The target is glutamyl-tRNA amidotransferase from an unclassified Sphingomonas.

Here is its sequence, which may be a single domain: MAIIIDITDKLTLLRRARRLAKDVQRSQLRMAQGLLQATEDEVKRQMQVLCDQEAGKDEVDAAIEIMPLLTKLLLQRREKLGRLEAEFLGNPYGDVEEE

And here is our starting nanobody, numbered sequentially along the chain: DVQLVESGGGSVQAGGSLRLSCAASGKTSSIYEMGWFRQAPGKEREGVAAGRTSSGSTYYADSVKGRFTVSLDNAENTVYLQMNSLKPEDTALYYCAAVDLRYRGPDSPENWHYWGQGTQVTVSS

A model of the two together, with the target as the first chain:
Amino acid sequence: MAIIIDITDKLTLLRRARRLAKDVQRSQLRMAQGLLQATEDEVKRQMQVLCDQEAGKDEVDAAIEIMPLLTKLLLQRREKLGRLEAEFLGNPYGDVEEE
Amino acid sequence: DVQLVESGGGSVQAGGSLRLSCAASGKTSSIYEMGWFRQAPGKEREGVAAGRTSSGSTYYADSVKGRFTVSLDNAENTVYLQMNSLKPEDTALYYCAAVDLRYRGPDSPENWHYWGQGTQVTVSS
Repeated sequence: MAIIIDITDKLTLLRRARRLAKDVQRSQLRMAQGLLQATEDEVKRQMQVLCDQEAGKDEVDAAIEIMPLLTKLLLQRREKLGRLEAEFLGNPYGDVEEE
Repeated sequence: DVQLVESGGGSVQAGGSLRLSCAASGKTSSIYEMGWFRQAPGKEREGVAAGRTSSGSTYYADSVKGRFTVSLDNAENTVYLQMNSLKPEDTALYYCAAVDLRYRGPDSPENWHYWGQGTQVTVSS
């Protein structure tokens, strides 16, 4: 009886720790989604400059120069988001380190 | 080549406020985003807040939304973190970080290219 009660208390603490870890993962996932969306929006804005017949030469030249750099960042953020999604989905109770 | 220097850390009681500053110097013209991360002892570093230099758009971790405000001063190349309604759980080493679209160095943690040395925030009950 006492051993069973002690195990139950340990399981309750473990579940609390796992929920907290899951909440941190979710928060980081949402922040990464926001940053990725912002990068996608910037790529869209630069593409609109490249398509604007009234854009100045300097503005177009800057867009041409920065697009490969933005594309590299976009791909890196998609990869980061994919890793965070995999960690979140592959750990239904959270990735909890025992204290 | 960018240097980030944080300031404003310290000790405060729960419910209190602190304002962190991070000044960027060096080749800052292609800095795209600046933000704040934090790491408590024995835990992984986590993103706290970030701002985009061009649009002023801001992004927050769920745990700090409504309590923390990130802001940027592009003229001074400085990012701020106003931290209100502080809780003991906010105790951590806070790092400033920046994304440079023209960064040519090795990949960095979280795909952020420059990092400060950190400033300690301690919130006591």

Every structure and every effect on binding that we discuss comes from computation, with no experimental measurement behind it.

## Candidate 1

Were the binder to take on Y32S, E33Y and D107K, the predicted result would be a large loss of binding. In CDR1, Tyr32 rests against the target's Leu70 and Leu73, and Glu33 forms a salt bridge with its Arg77. Asp107, in CDR3, only grazes the target. The variant cannot be placed reliably, but losing both a hydrophobic ring and a paired charge is a plausible cause.

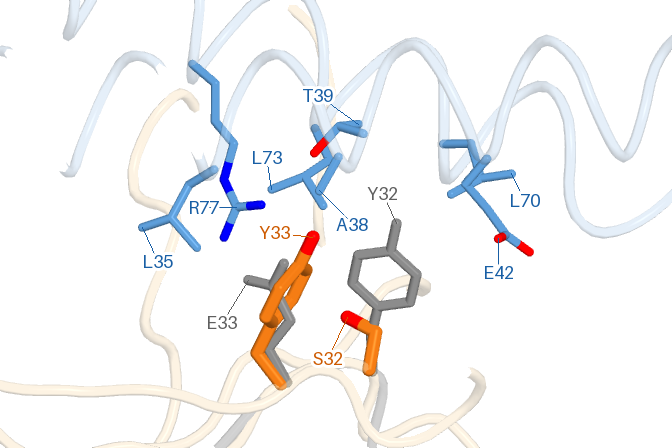
Y32S and E33Y overlaid on the earlier pose, with old side chains gray, new ones orange, and target residues, including Leu70, Leu73 and Arg77, blue. Only one of the repeated predictions is pictured each time, with dashes for its possible hydrogen bonds; the discussion ignores those that don't recur across predictions.

## Candidate 2

Swap in S54L, Y59R and L101D, and we end up with a far weaker predicted binder. In CDR2, Ser54 contributes little contact, but Tyr59 covers the target's Gly34, Leu35 and Ala38. Leu101, in CDR3, sits against target Ile66, Leu70 and Leu73. No dependable structure emerges, probably because we are putting charges onto two nonpolar surfaces.

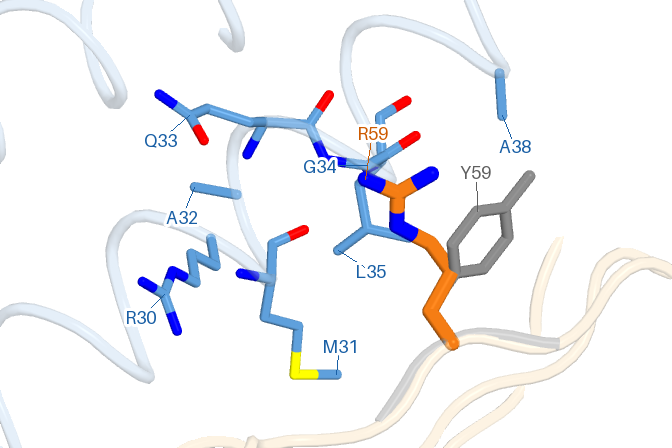
Y59R overlaid on the earlier pose, near target Gly34, Leu35 and Ala38.

## Candidate 3

Modelling L101H with N111S suggests much poorer binding to the target. Both are in CDR3: a polar histidine replaces the hydrophobic leucine, and serine shortens a side chain that lay against target Gln76. We might suspect the lost leucine, though the modelled complex is too uncertain to show new contacts.

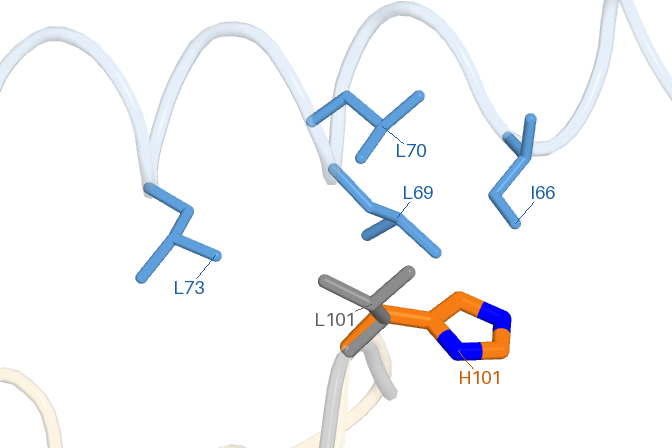
L101H overlaid on the earlier pose, among target Ile66, Leu69, Leu70 and Leu73.

## Candidate 4

So, the R52S, S55G and W112Y variant versus the running best: the variant is predicted to bind tighter. Arg52, in CDR2, hydrogen-bonds to the backbone of target Ala38, but it also sits near the target's positive Arg45 and Arg77. Serine gives up that bond and may relieve the repulsion. Binder position 55 has no stable contact either way, and 112 stays marginal.

The binder also shifts. Its Ser54 gains a hydrogen bond to target Glu42, and its Phe37 and Tyr59 reach target Met31, while contacts with target Gln28 and Ala38 fall away. We carry all three replacements forward as the running best.

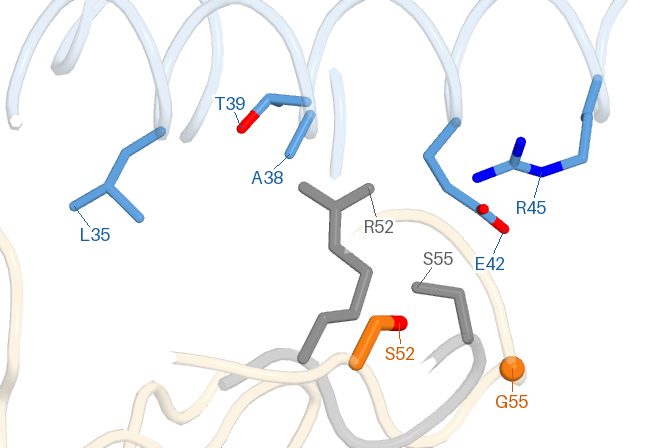
R52S and S55G, with target Ala38, Glu42 and Arg45.

## Candidate 5

Together, Y32Q, A50Y and Y59H render the binder less sticky toward the target in the prediction. Tyr32 now lies against target Glu42, Leu70 and Leu73; glutamine adds a hydrogen bond to Glu42 but loses Leu73. In CDR2, Tyr50 reaches target Leu35, and His59 trades target Met31 for Gly34. The new contacts apparently do not repay the lost hydrophobic packing.

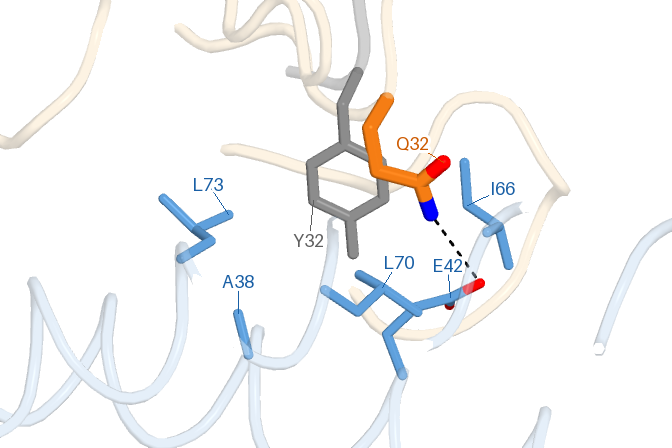
Y32Q, with target Glu42, Leu70 and Leu73.

## Candidate 6

The Y32E and R102Y variant is expected to bind the target worse. Glu32 loses the tyrosine's packing and brings a negative charge close to target Glu42. In CDR3, Tyr102 lies along target Glu65, Ile66 and Leu69, but lacks the arginine's salt bridge to Glu65. Either change in charge could contribute.

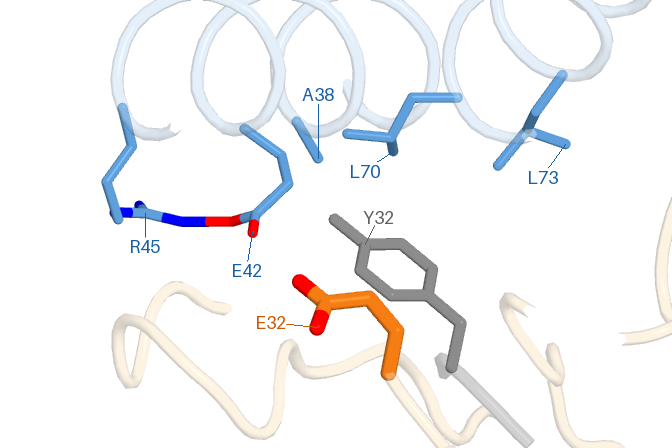
Y32E, with target Glu42, Arg45, Leu70 and Leu73.

## Candidate 7

Were the binder to take on S54P and Y112F, we would predict a loss of binding. Proline still touches target Glu42, but has no hydroxyl to keep the serine's hydrogen bond, which may be the cost. Phe112 settles against target Leu35, while the binder's Phe37 leaves target Met31.

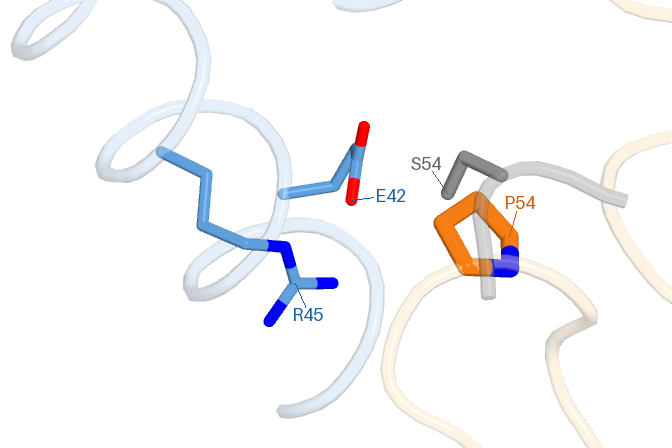
S54P, with target Glu42 and Arg45.

## Candidate 8

Swap in Y32S and G56R, and the binder comes out weaker in the model. Serine holds none of the tyrosine's contacts. In CDR2, Gly56 only brushes target Arg45, whereas arginine presses a like charge against it. Lost packing and added repulsion are both reasonable suspects.

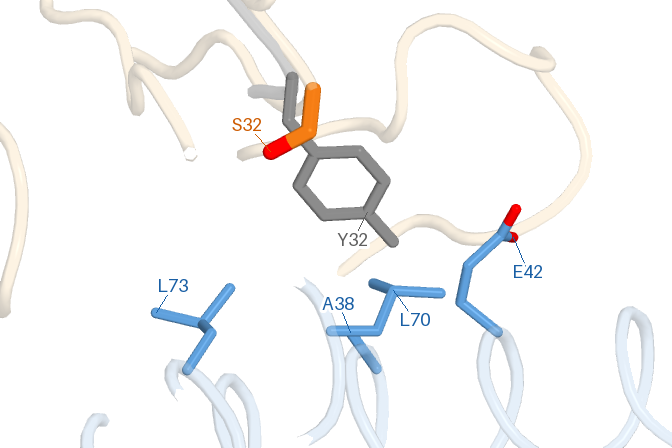
Y32S, with target Ala38, Glu42, Leu70 and Leu73.

## Candidate 9

Modelling R102Y with Y112D suggests essentially unchanged binding. Tyr102 exchanges the salt bridge to target Glu65 for a hydrogen bond and stays against Leu69, while Asp112 makes no lasting contact. The binder shifts, regaining target Gln28 and Ala38 but losing its Phe37 contact with target Met31. That salt bridge looks dispensable, at least in this combination. We keep the running best.

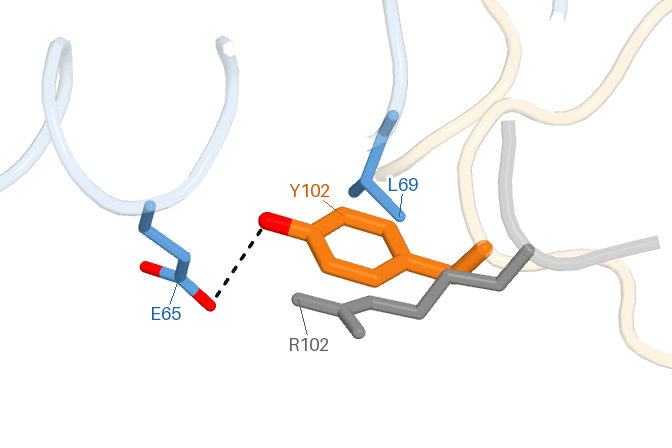
R102Y, with target Glu65 and Leu69.

## Candidate 10

So, Y32I with R102M versus the running best: the variant has weaker predicted binding. Isoleucine is hydrophobic, yet it scarcely reaches target Leu70 and Leu73, so being nonpolar may not suffice here. Met102 stays against target Glu65 and Leu69 without the salt bridge, and the binder's Leu101 slips off target Leu73.

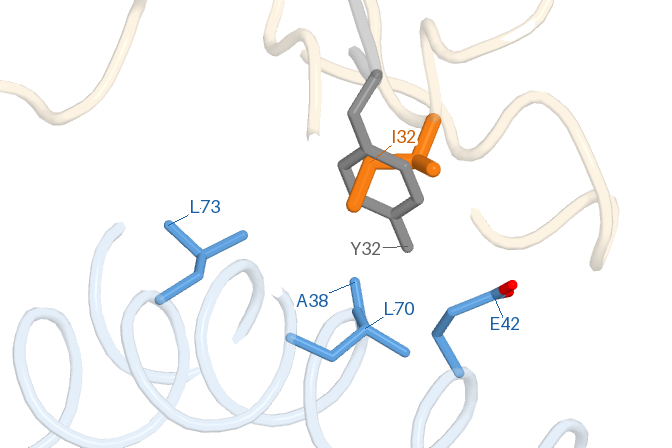
Y32I, with target Glu42, Leu70 and Leu73.

## Candidate 11

Here, E33Y, S54A and L101G render the modelled binder far less sticky. These replacements remove the charge that pairs with target Arg77, the hydroxyl that bonds to target Glu42, and the side chain covering the hydrophobic patch around target Leu70. We get no trustworthy complex and cannot separate the three losses.

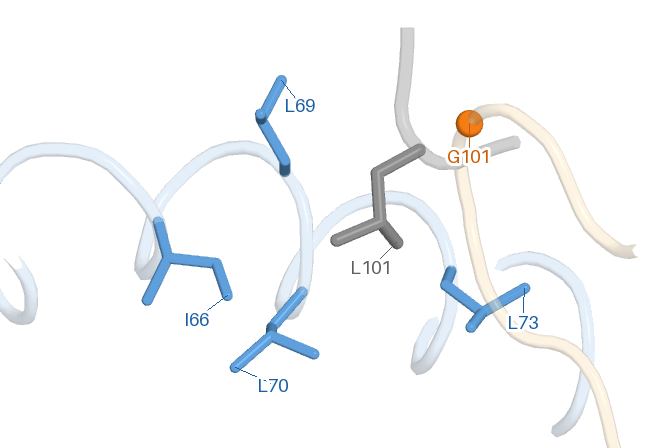
L101G overlaid on the earlier pose, among target Ile66, Leu69, Leu70 and Leu73.

## Candidate 12

The E33W and S54R variant is predicted to bind the target far worse. Again the partners of target Arg77 and Glu42 are replaced, and again the binder finds no reliable position, this time with its Leu101 intact. Two bulky side chains may simply fit poorly where smaller polar ones made specific bonds.

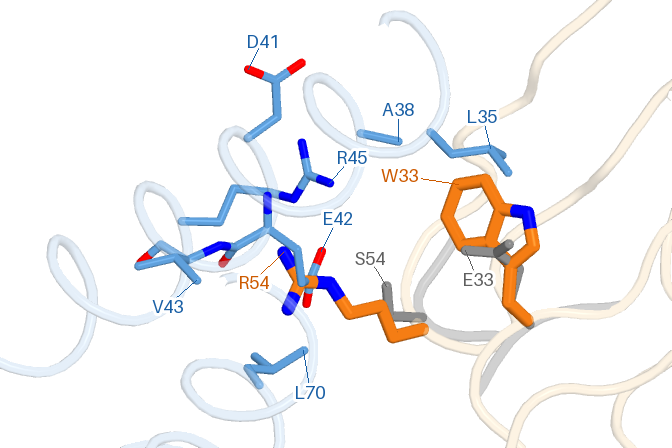
E33W and S54R overlaid on the earlier pose, near target Leu35, Ala38, Glu42 and Arg45.

## Candidate 13

Were the binder to take on Y59F and N111D, the computed result would be an improvement in binding. Tyr59 rests on target Met31 alone; phenylalanine, lacking the hydroxyl, spreads over Met31, Gly34, Leu35 and Ala38. Small glycine and alanine residues leave room for a flat ring against a helix. Meanwhile, Asn111 only skims the target, but aspartate forms salt bridges with its Arg77 and Lys80.

The binder shifts, so that framework Glu46 and Gly47 meet target Gln28 and Asp62 bonds to target Ser27, although Phe37 loses its contact. Either replacement could drive the gain, and both enter the running best.

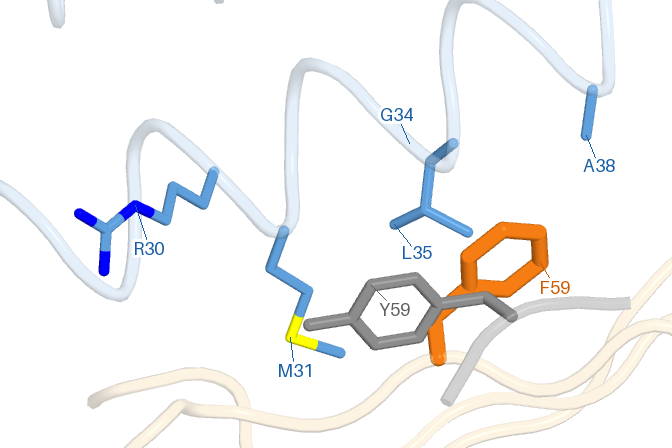
Y59F, with target Met31, Gly34, Leu35 and Ala38.

## Candidate 14

Swap in Y32A, V99T and Y112L, and predicted binding ends up weaker. Ala32 loses the ring's contacts. In CDR3, Thr99 trades valine's packing against target Leu73 for a hydrogen bond to Arg77, and Leu112 remains peripheral. The framework also lets go of target Gln28. Once more, a new hydrogen bond seems not to cover the lost packing.

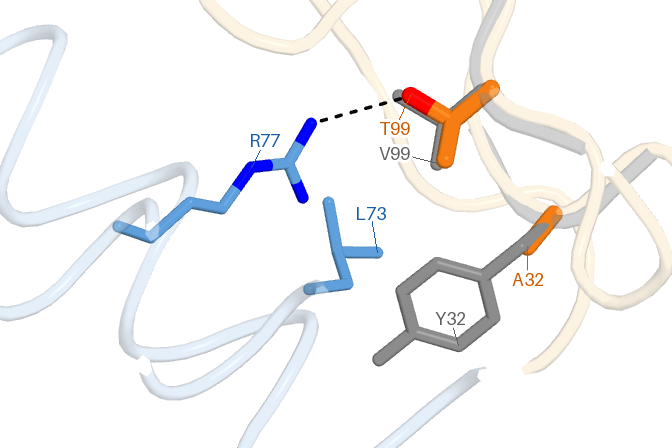
Y32A and V99T near target Leu73 and Arg77, with the old binder overlaid on the new pose.

## Candidate 15

Modelling Y32H with F59Y suggests much poorer binding. His32 keeps target Glu42 and Leu70 but misses Leu73. With its hydroxyl restored, the binder's residue 59 loses target Leu35 and Ala38. The framework moves too, picking up target Val24 and Met31 but losing hydrogen bonds to Ser27 and Gln28. Small changes to these rings may alter how the whole binder sits.

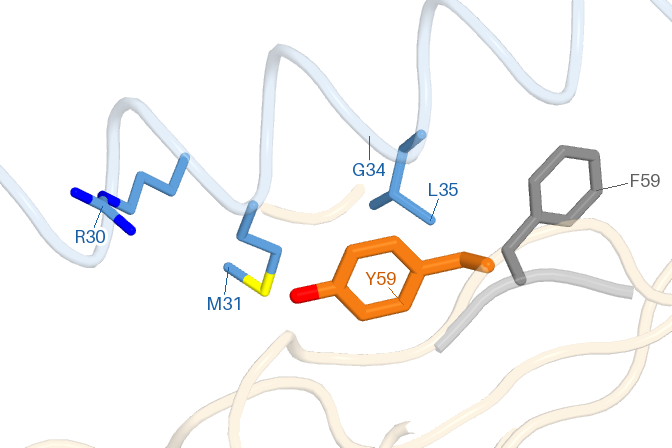
F59Y near target Met31, Gly34 and Leu35, with the old binder overlaid on the new pose.

## Candidate 16

So, L101V with R102P versus the running best: the variant is computed to bind far more weakly. Valine has less reach than the leucine spanning target Ile66, Leu69, Leu70 and Leu73. Proline removes the charge facing target Glu65 and may distort CDR3. Without a credible structure for the variant, these explanations remain guesses.

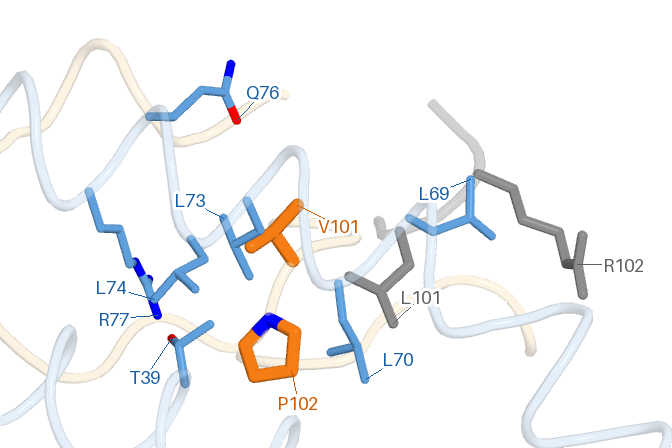
L101V and R102P overlaid on the earlier pose, near target Leu69, Leu70 and Leu73.

## Candidate 17

Together, S30G and Y112W render the binder stickier toward the target in the prediction. The local contacts do not explain why. Position 30, in CDR1, has no stable contact before or after, and the restored Trp112 only grazes target Leu35 and Arg77, as tyrosine does. Elsewhere, the binder's Tyr32 gains a hydrogen bond to the backbone of target Ala38, while some packing against the target's leucines is lost. Both replacements join the running best.

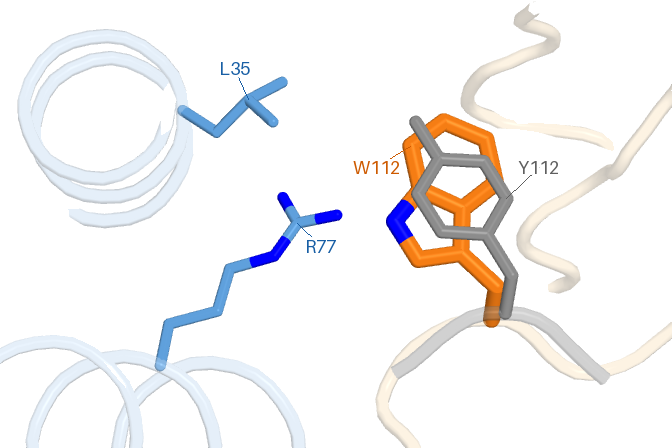
Y112W, with target Leu35 and Arg77.

## Candidate 18

The F59Y, E110S and D111E variant is expected to bind the target worse. Tyr59 loses target Met31, and position 110, in CDR3, makes little contact either way. Glu111 keeps the salt bridges to target Arg77 and Lys80 and even adds packing. However, the binder's Tyr32 loses its bond to target Ala38, and its Asp107 loses a salt bridge to target Lys72. Those losses may outweigh the gains.

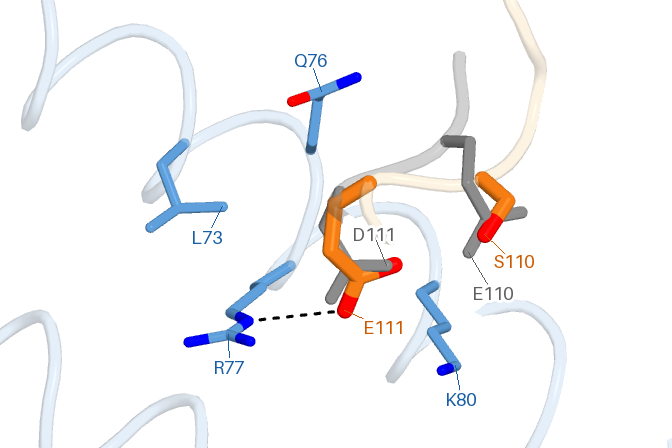
D111E and E110S, with target Leu73, Gln76, Arg77 and Lys80.

## What this target wants

The overall best is candidate 17, predicted to bind far better than the start, with a confidently modelled interface. It carries S30G, R52S, S55G, Y59F and N111D, and position 112 is back to tryptophan.

Here is its sequence: DVQLVESGGGSVQAGGSLRLSCAASGKTSGIYEMGWFRQAPGKEREGVAAGSTSGGSTFYADSVKGRFTVSLDNAENTVYLQMNSLKPEDTALYYCAAVDLRYRGPDSPEDWHYWGQGTQVTVSS

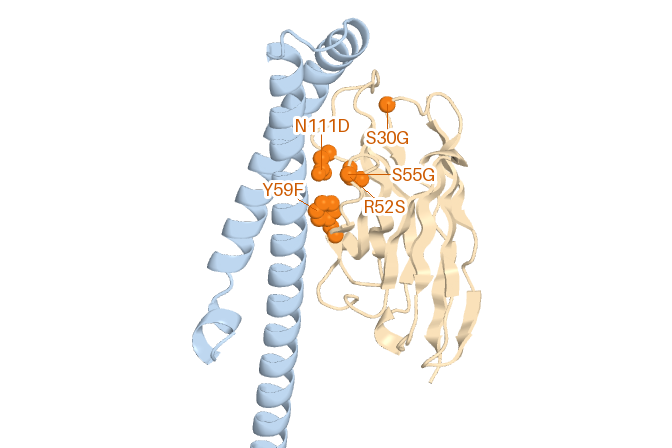
The final complex, with the target pale blue, the binder pale orange, and side chains that differ from the start as orange spheres.

Since replacements always come in groups, our lessons about single positions are inferences. The predictions favor covering two hydrophobic patches on the target's helices. The binder's Phe59 suits the patch from Met31 to Ala38, while its Tyr32, Val99 and Leu101 serve the one from Ile66 to Leu73. Every candidate that replaces Tyr32 or Leu101 fares worse.

Around those patches, the predictions favor complementary polar groups: binder Glu33 and Asp111 for target Arg77, Asp111 again for target Lys80, Asp107 for target Lys72, and the small hydroxyl-bearing Ser54 for target Glu42 and Arg45. The binder's Arg102 pairs with target Glu65 but appears more negotiable, and framework Glu46, Gly47 and Asp62 add support around target Ser27, Gln28 and Arg30.

Finally, the predictions favor avoiding charges on the hydrophobic patches, bulky residues at binder positions 33 and 54, arginines near target Arg45, and an acid beside target Glu42. They also caution us against giving up good hydrophobic packing just to gain a hydrogen bond.